# Side-chain changes in a nanobody against a RidA family protein

The target was a RidA family protein with this sequence: MDRQHVSTGTEWESAVGYSRAVRVGPHVHVAGTTATDAAGELVGRGDPGEQTRQALENVARALDEAGASIEDVVRTRLYVTDVEDWEAIGEAHAAVFGAVRPATSMVEVARLIDSAMCVEIEATAIVADAATDGARDDDTPDDGTADGSTPDGSTVDCSTIDGSTAAVDAGTE

The starting nanobody (VHH), numbered sequentially along its chain, was: QVQLVETGGGLVQPGGSLRLSCTASGFTDDFYSLTWYRQAPGKQRELVAVISIRFGIINYTDSVRGRFTISRDNTKNMVYLQMNSLKPEDTAVYYCNVNFGNSWGQGTQVTVSS

Modelled complex:
């Protein structure tokens, strides 16, 4: 099976050795994706809901470049800097995935690569073979699509609740 | 402010049809999903159908697949649930909802009498 790499053309992809997405056969893995626009500028500073919307648009674009779609997504992972933002983030996720209902995790992390980023999203898709009706899979999606990657290190900070040493326990809130 | 109003319920015989309408107002863009739920007496509210408006993705719970159809009229900010081949077990109050939120209207009663 051929391996397809989707790239946004950033220096960081080659310097760090990663792709926006990788497809092998029906399996598509979208790298952690943040709320950057086509110019690489962060969208939705201080607004975790808007950042989630933009990040999901970017995930959808990466999926399309790999010959997949939102319908094919089976897993999402949401890395957030403040879990109290869950409602705004969850609302944006539901706007995209409400009909798809992927296996989903949301976890709070100490920080993302840029302090202005509130959310990072990775996705896994499996392209169904229904269009071939039992024939050999012959889907050949095209081209990487550029997606701006690195934020400018804005001073906007999505971290709000001081929960720095909170143990993860069942039965909290 | 998003406002959702359900209409179109009624009494129908088994095998009959109804079309429910959800009027949505207060949206500023198409980045949302709209869901139909139903709640039978003494039961938990259950998902029936959902549409992602921006991406056009539709899904149904298994018990209604092939019988119910969700659709949208973009010109009127309305979402419909066409219910065909109705069965007594479809009797419930039907609600529409946005992005799986916690705000609920009064719903519309559907009664399928055997």
């Amino acid at each position: 099976m051929d391996r397809q790499h989707v790239s946004t053309g950033t220096e960081w992809e080659s310097a760090v050795g990663y792709s926006r997405a990788v497809r092998v056969g029906p399996h598509v893995h979208v790298a952690g994706t943040t709320a950057t626009d086509a110019a690489g500028e962060l969208v939705g500073r201080g607004d975790p809901g808007e950042q989630t919307r933009q990040a999901l648009e970017n995930v959808a674009r990466a999926l399309d470049e790999a010959g997949a779609s939102i319908e094919d997504v089976v897993r999402t992972r949401l890395y957030v800097t403040d879990v109290e933002d869950w409602e705004a983030i969850g609302e944006a996720h539901a706007a995209v995935f409400g009909a798809v209902r992927p296996a989903t995790s949301m976890v709070e992390v100490a920080r993302l690569i840029d302090s202005a980023m509130c959310v990072e999203i990775e996705a896994t898709a499996i392209v169904a073979d229904a269009a071939t009706d039992g024939a050999r899979d012959d889907d050949t999606p095209d081209d990487g699509t550029a997606d701006g990657s690195t934020p400018d290190g804005s001073t906007v900070d999505c971290s709000t609740i001081d929960g720095s040493t909170a143990a993860v326990d069942a039965g909290t809130e | 402010q998003v406002q959702l109003v359900e209409t179109g319920g009624g009494l129908v015989q088994p095998g009959g049809s109804l079309r429910l309408s959800c009027t949505a107002s207060g949206f500023t863009d198409d980045f949302y999903s709209l869901t139909w739920y139903r709640q039978a007496p003494g039961k938990q509210r259950e998902l029936v159908a959902v549409i992602s408006i921006r991406f056009g993705i539709i899904n149904y719970t298994d018990s209604v697949r092939g019988r119910f159809t969700i659709s949208r009229d973009n010109t009127k900010n309305m979402v419909y649930l066409q219910m065909n081949s109705l069965k007594p077990e479809d009797t419930a109050v039907y609600y529409c909802n946005v992005n799986f939120g916690n705000s609920w209207g009064q719903g519309t009663q559907v009664t399928v009498s055997s």

Every structure and binding outcome below came from prediction, and nothing was measured.

## Round 1: D29→L

Binder D29, in CDR1, formed a salt bridge with target R53. With leucine in its place, the nanobody was predicted to bind far more weakly, and the starting design remained the running best.

The variant had no reliable placement on the target. Leucine is close to aspartate in size but cannot pair with arginine's positive charge, so the lost salt bridge was the likely cause.

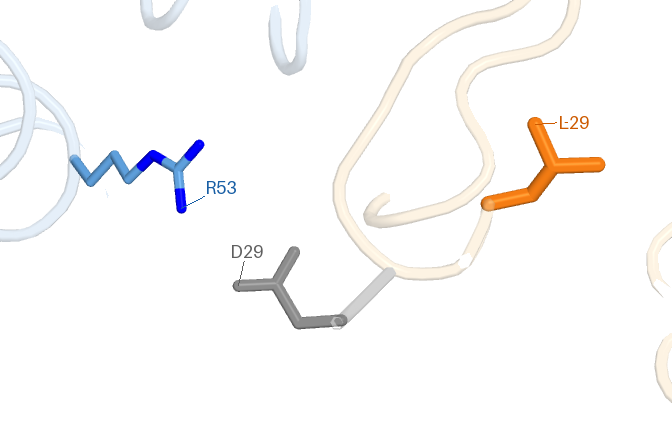
D29→L overlaid on the earlier pose near target R53, with the old side chain gray, the new one orange and the target blue. Each close-up shows one of several predicted models, with close polar atoms joined by dashes; the description keeps to bonds found in a majority of the models.

## Round 2: D29→N and I57→A

Here D29, the partner of target R53, became a neutral amide, while CDR2 residue I57, which lay against target I70, E71, A99 and V100, became alanine. The pair came out behind in the prediction and was dropped.

No dependable pose emerged. Removing a charge and shrinking a hydrophobic side chain could each have cost something, but their effects could not be separated.

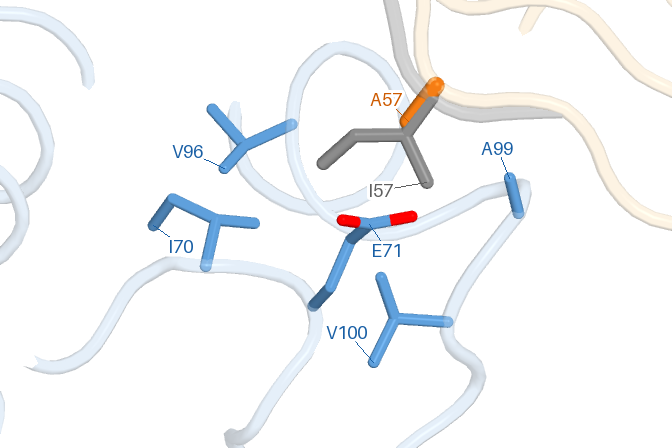
I57→A on the earlier pose, with target I70, E71, V96, A99 and V100.

## Round 3: Y32→G

Y32 in CDR1 only grazed target A95. Replacing it with glycine was expected to hurt, so the tyrosine stayed.

The variant's position was uncertain, and so slight a contact hardly explained the result. The ring may have supported CDR1 from within the nanobody, whereas glycine would leave the loop more flexible.

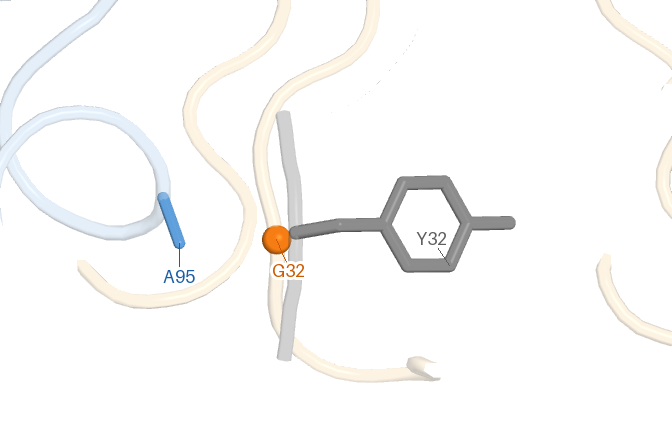
Y32→G superimposed on the earlier pose beside target A95.

## Round 4: N99→H

CDR3 residue N99, which rested against target E91 and A95, became histidine. This variant was predicted to bind more weakly than the starting design and was set aside.

There was no trustworthy pose from which to read new contacts. Histidine's shape or hydrogen-bonding geometry may have suited the site poorly, but the cause remained unclear.

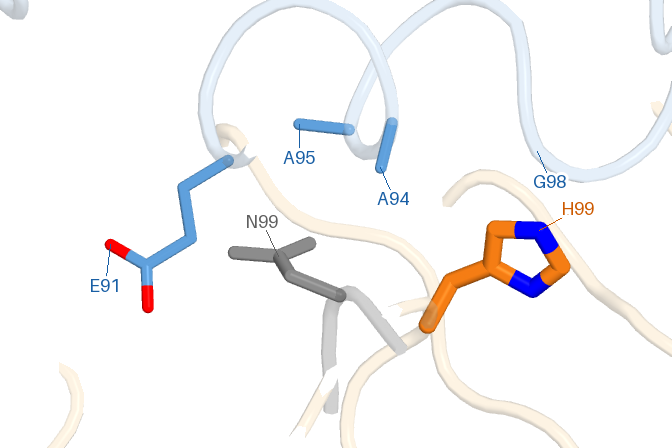
N99→H on the earlier pose, among target E91, A94, A95 and G98.

## Round 5: F55→W

F55 in CDR2 sat on the hydrophobic target residues I70 and V96. With tryptophan there, the design came out ahead in the prediction and became the running best.

W55 touched the same residues, and the pose shifted, bringing binder R54 near the similarly charged target R53. The broader ring probably covered the nonpolar patch better, enough to outweigh any repulsion between the arginines.

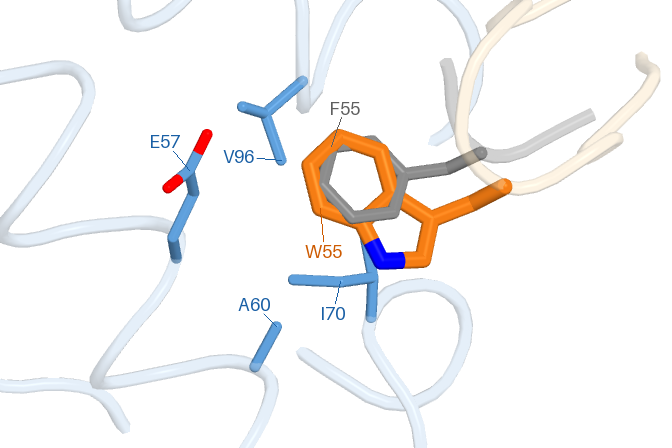
F55→W with target E57, A60, I70 and V96.

## Round 6: N59→F and N99→M

On the W55 design, N59 in CDR2 became phenylalanine and N99 became methionine. N59 had touched target A99 and hydrogen-bonded to its backbone, while N99 had met target E91 and A95. Predicted binding was much weaker, and neither change was kept.

The complex could not be modelled with confidence. Phenylalanine's side chain cannot replace that hydrogen bond, which offered one explanation, though methionine may also have contributed.

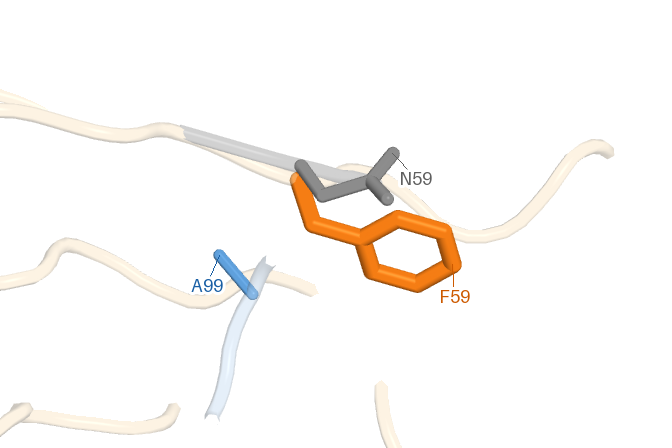
N59→F overlaid on the earlier pose next to target A99.

## Round 7: Y32→V and N59→L

Valine replaced Y32, which brushed target A95, and leucine replaced N59, which bonded to the backbone of target A99. Together they fell far behind the running best in the prediction.

No convincing pose was found. As in round 6, a nonpolar residue had displaced a hydrogen-bonding one at position 59. However, removing Y32 had been unfavorable on its own, so either change could have been responsible.

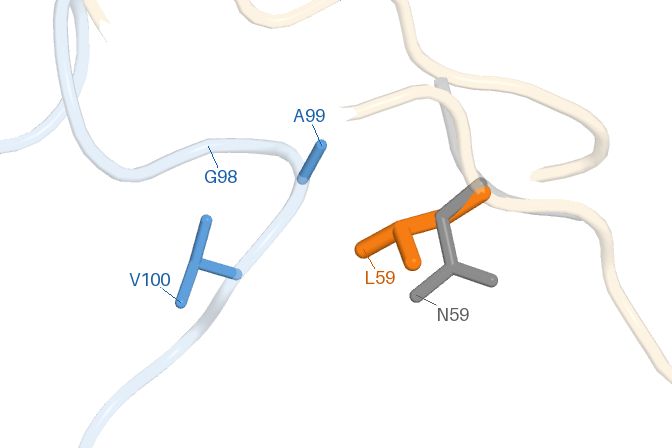
N59→L on the earlier pose, with target G98, A99 and V100.

## Round 8: F31→W and N59→S

F31 in CDR1, lying across target R53, A92, A95 and V96, became tryptophan. N59, the backbone partner of target A99, became serine. The result was predicted to bind more tightly, and both changes joined W55 in the running best.

W31 lay against target R53, E57, A95 and V96, while S59 preserved both the packing and the hydrogen bond at target A99. The pose shifted, moving binder R54 away from target R53, and binder S33 and N99 stopped packing against target A95. Tryptophan plausibly suited this mixed charged and nonpolar surface, and serine did asparagine's job with less bulk, but neither change could be credited alone.

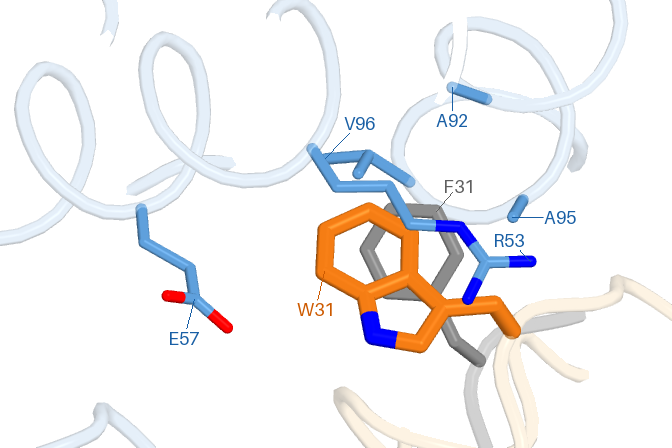
F31→W among target R53, E57, A92, A95 and V96.

## Round 9: G56→D

G56 in CDR2, which had no consistent contact with the target, became aspartate. The prediction came out about level, and the running best kept its glycine.

Although the pose shifted, D56 found no steady partner either. The position seemed to tolerate a charge without benefiting from it.

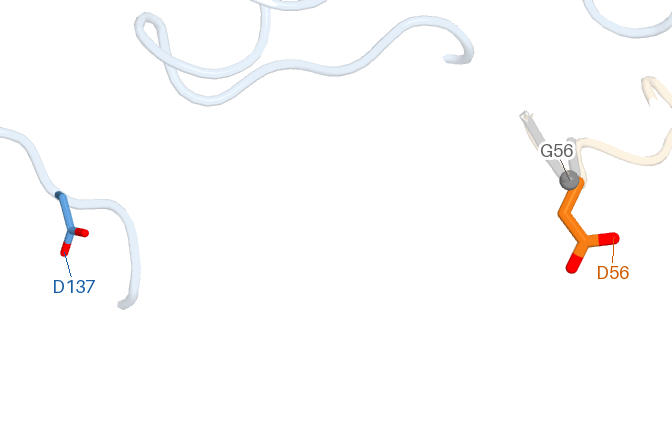
G56→D shown with target D137.

## Round 10: I58→L and S59→L

Neighboring CDR2 residues both became leucine: I58, which skimmed target A99, and S59, which touched that alanine and bonded to its backbone. The combination was expected to hurt badly and was discarded.

The nanobody had no well-defined placement. Every variant with a large nonpolar residue at position 59 had now done poorly, suggesting a need for a compact hydrogen-bonding group, although each had carried a second change.

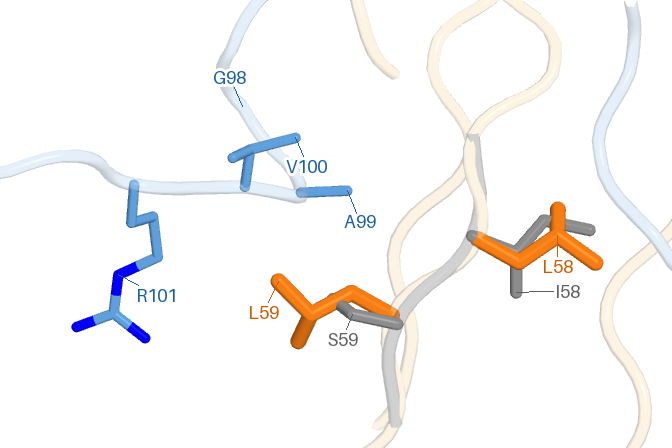
S59→L and I58→L on the earlier pose, beside target G98, A99, V100 and R101.

## Round 11: D29→L and S59→N

Leucine again replaced D29, the salt-bridge partner of target R53, while S59, bonded to target A99, reverted to asparagine. This design was predicted to bind far more weakly than the running best.

Its pose was unreliable. The missing salt bridge was the stronger suspect, since D29→L alone had caused a large predicted loss and N59 had been compatible with earlier poses. A cost from the reversion could not be excluded.

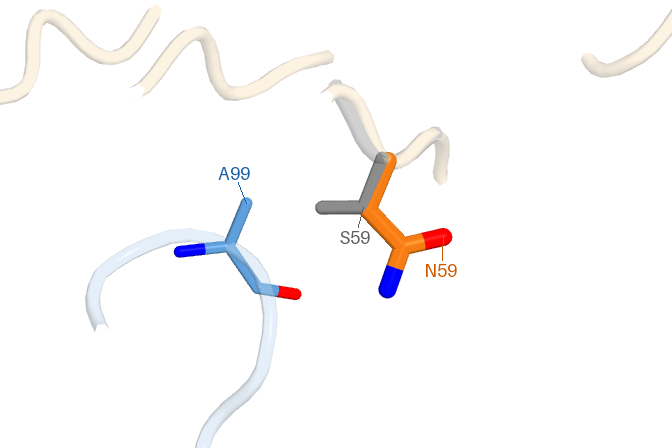
S59→N superimposed on the earlier pose near target A99.

## Round 12: R54→E

R54 in CDR2 made a salt bridge with target E57, and glutamate reversed its charge. The prediction put this variant far behind, so arginine stayed.

No credible arrangement of the complex emerged. The change probably turned an attraction into a repulsion by setting one carboxylate opposite another.

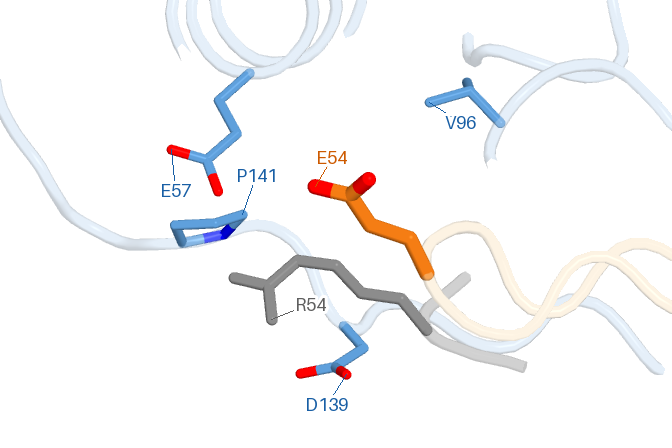
R54→E on the earlier pose, with target E57, V96, D139 and P141.

## Round 13: W31→E

Binder W31, which covered target R53, E57, A95 and V96, was changed to glutamate. This was expected to hurt severely, and the running best stood.

The new contacts could not be established. Glutamate might in principle pair with target R53, but it would also sit near target E57 and offer little to the alanine and valine. Losing the broad ring was a likely part of the cost.

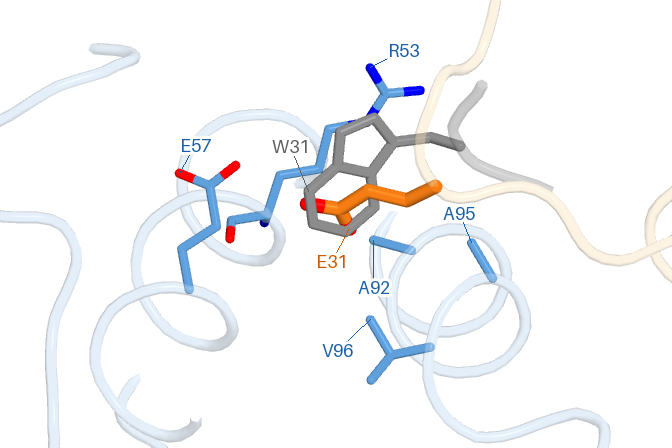
W31→E overlaid on the earlier pose among target R53, E57, A92, A95 and V96.

## Round 14: I58→V

I58, in only glancing contact with target A99, was shortened to valine. The variant was predicted to bind about as tightly as the running best and was not carried forward.

The pose shifted, and V58 made the same marginal contact. Isoleucine's extra carbon apparently mattered little. That tolerance hinted that S59→L had been the larger problem in round 10, though valine and leucine are not equivalent.

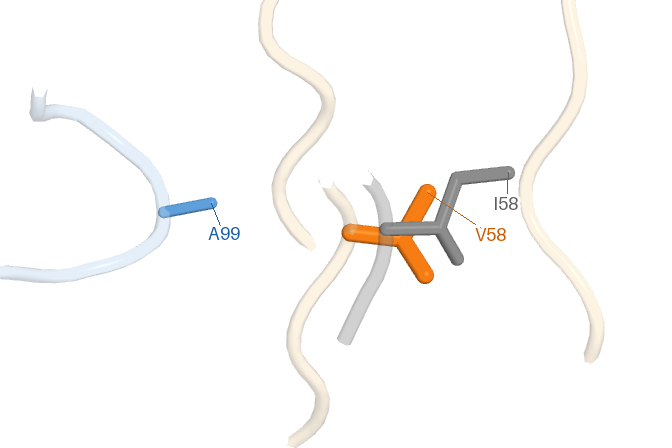
I58→V beside target A99.

## Round 15: W31→N

This time asparagine replaced the W31 ring that spanned target R53, E57, A95 and V96. The design came out far behind in the prediction, and tryptophan was retained.

Again the placement was uncertain. Because a neutral polar residue also fared badly, charge repulsion alone seemed unlikely to explain round 13. Both results fitted a need for a large aromatic surface at position 31.

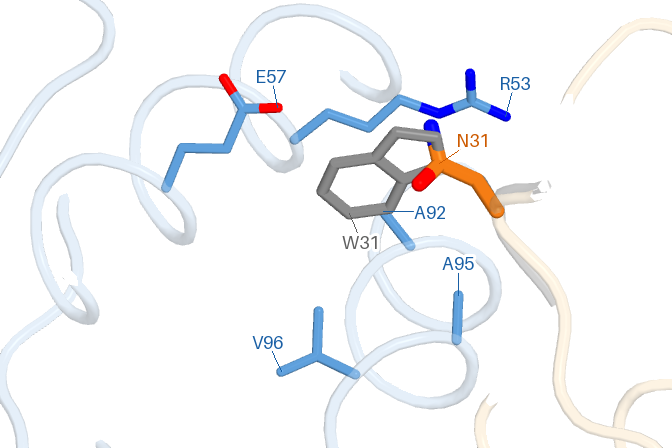
W31→N on the earlier pose, with target R53, E57, A92, A95 and V96.

## Round 16: W55→I

In the running best, W55 rested on target A60, I70 and V96. With isoleucine instead, the nanobody was predicted to bind much more weakly, and the change was dropped.

The binder took a different pose, in which I55 touched target E57 and A60 but no longer I70 or V96. Hydrophobicity alone seemed insufficient. Phenylalanine and tryptophan had both reached that patch, and the shorter, branched side chain probably could not fill the same space.

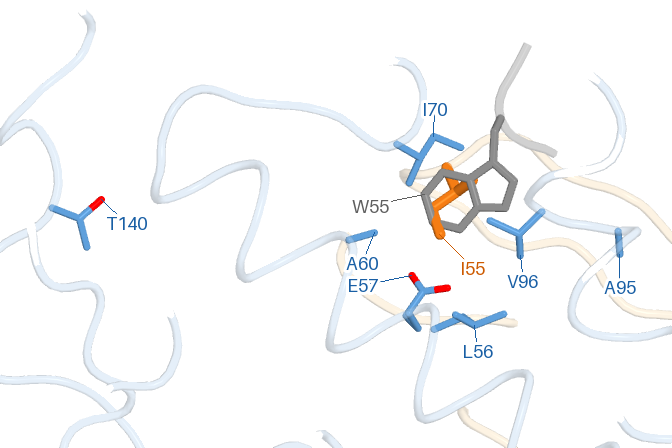
W55→I with target L56, E57, A60, I70, A95, V96 and T140.

## Round 17: R54→N and F100→Y

R54, paired with target E57, became asparagine. CDR3 residue F100, which by then lay along target W86, E87, G90 and E91, became tyrosine. The two changes left the design far behind in the prediction, and neither was adopted.

No pose was reliable enough to interpret. Loss of the salt bridge would agree with round 12, but tyrosine's added hydroxyl might also have been hard to accommodate, and it was never tried alone.

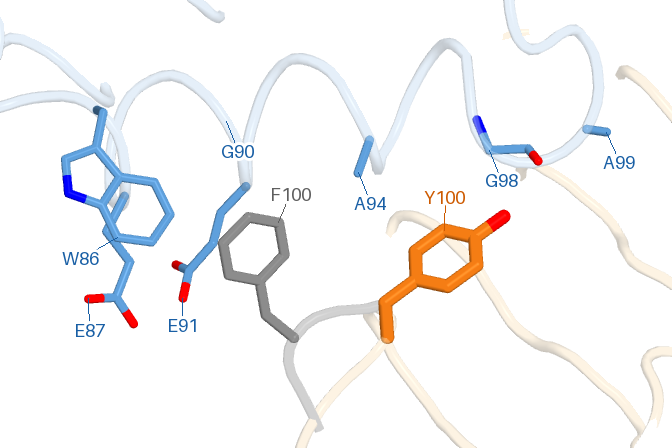
F100→Y on the earlier pose, with target W86, E87, G90, E91, A94, G98 and A99.

## Round 18: N99→Y

Binder N99, which now packed against target A94, was changed to tyrosine. The change was expected to help, and the variant became the running best.

Y99 kept the contact with target A94, reached target G98 and hydrogen-bonded to its backbone. The pose shifted, and binder F100 also gained contact with target A94. Alanine and glycine leave a helix's backbone relatively exposed, which probably suited a flat ring with a polar tip. Histidine in round 4 may have lacked the reach, though it was tried in an earlier design with a somewhat different pose.

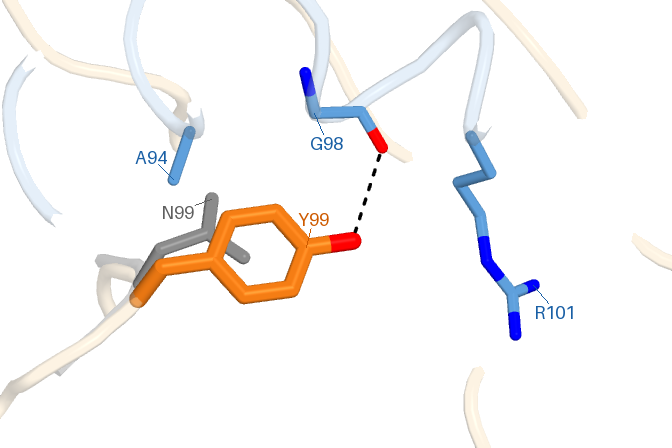
N99→Y with target A94, G98 and R101.

## The final design and what the target favored

The best design overall came from round 18 and carried F31→W, F55→W, N59→S and N99→Y. It was predicted to bind far more tightly than the start, with a confidently modelled interface.

Its sequence was: QVQLVETGGGLVQPGGSLRLSCTASGFTDDWYSLTWYRQAPGKQRELVAVISIRWGIISYTDSVRGRFTISRDNTKNMVYLQMNSLKPEDTAVYYCNVYFGNSWGQGTQVTVSS

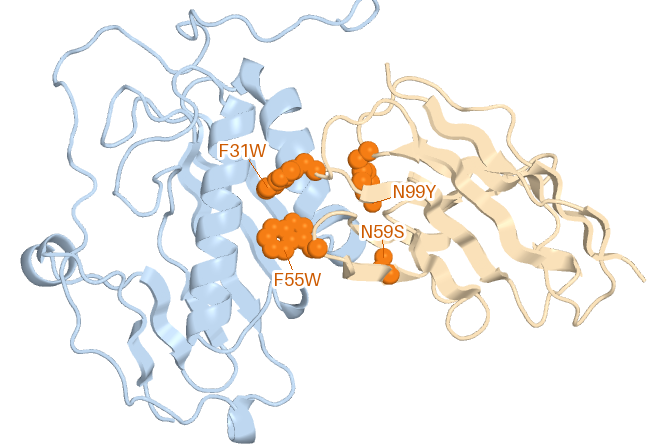
The whole final complex, with the target pale blue, the binder pale orange and the side chains that differ from the start as orange spheres.

The predictions favored complementary charges at this largely helical site: an acidic residue at binder position 29 facing target R53, and a basic one at position 54 facing target E57.

They also favored broad aromatic side chains. Binder W31 covered target R53, E57, A95 and V96, and W55 covered target A60, I70 and V96. In CDR3, Y99 lay over target A94 and G98, while F100 extended along the target surface from W86 to A94. Binder I57 added packing around target I70 and V100, and V50, which was never varied, met target G98 and A99.

Small polar residues engaged the target's backbone. Binder S59 bonded to target A99, as asparagine had before it, while the unvaried S33 bonded to target A94 and A95, and S52 to target A95. Binder positions 56 and 58 were peripheral and tolerated aspartate and valine, respectively.

The predictions argued against removing the charge at 29, reversing it at 54, replacing the rings at 31 or 55 with smaller nonaromatic residues, and putting glycine at 32 or histidine at 99. Less certainly, because these changes came only in pairs, they also disfavored a neutral residue at 54, alanine at 57 and bulky nonpolar side chains at 59.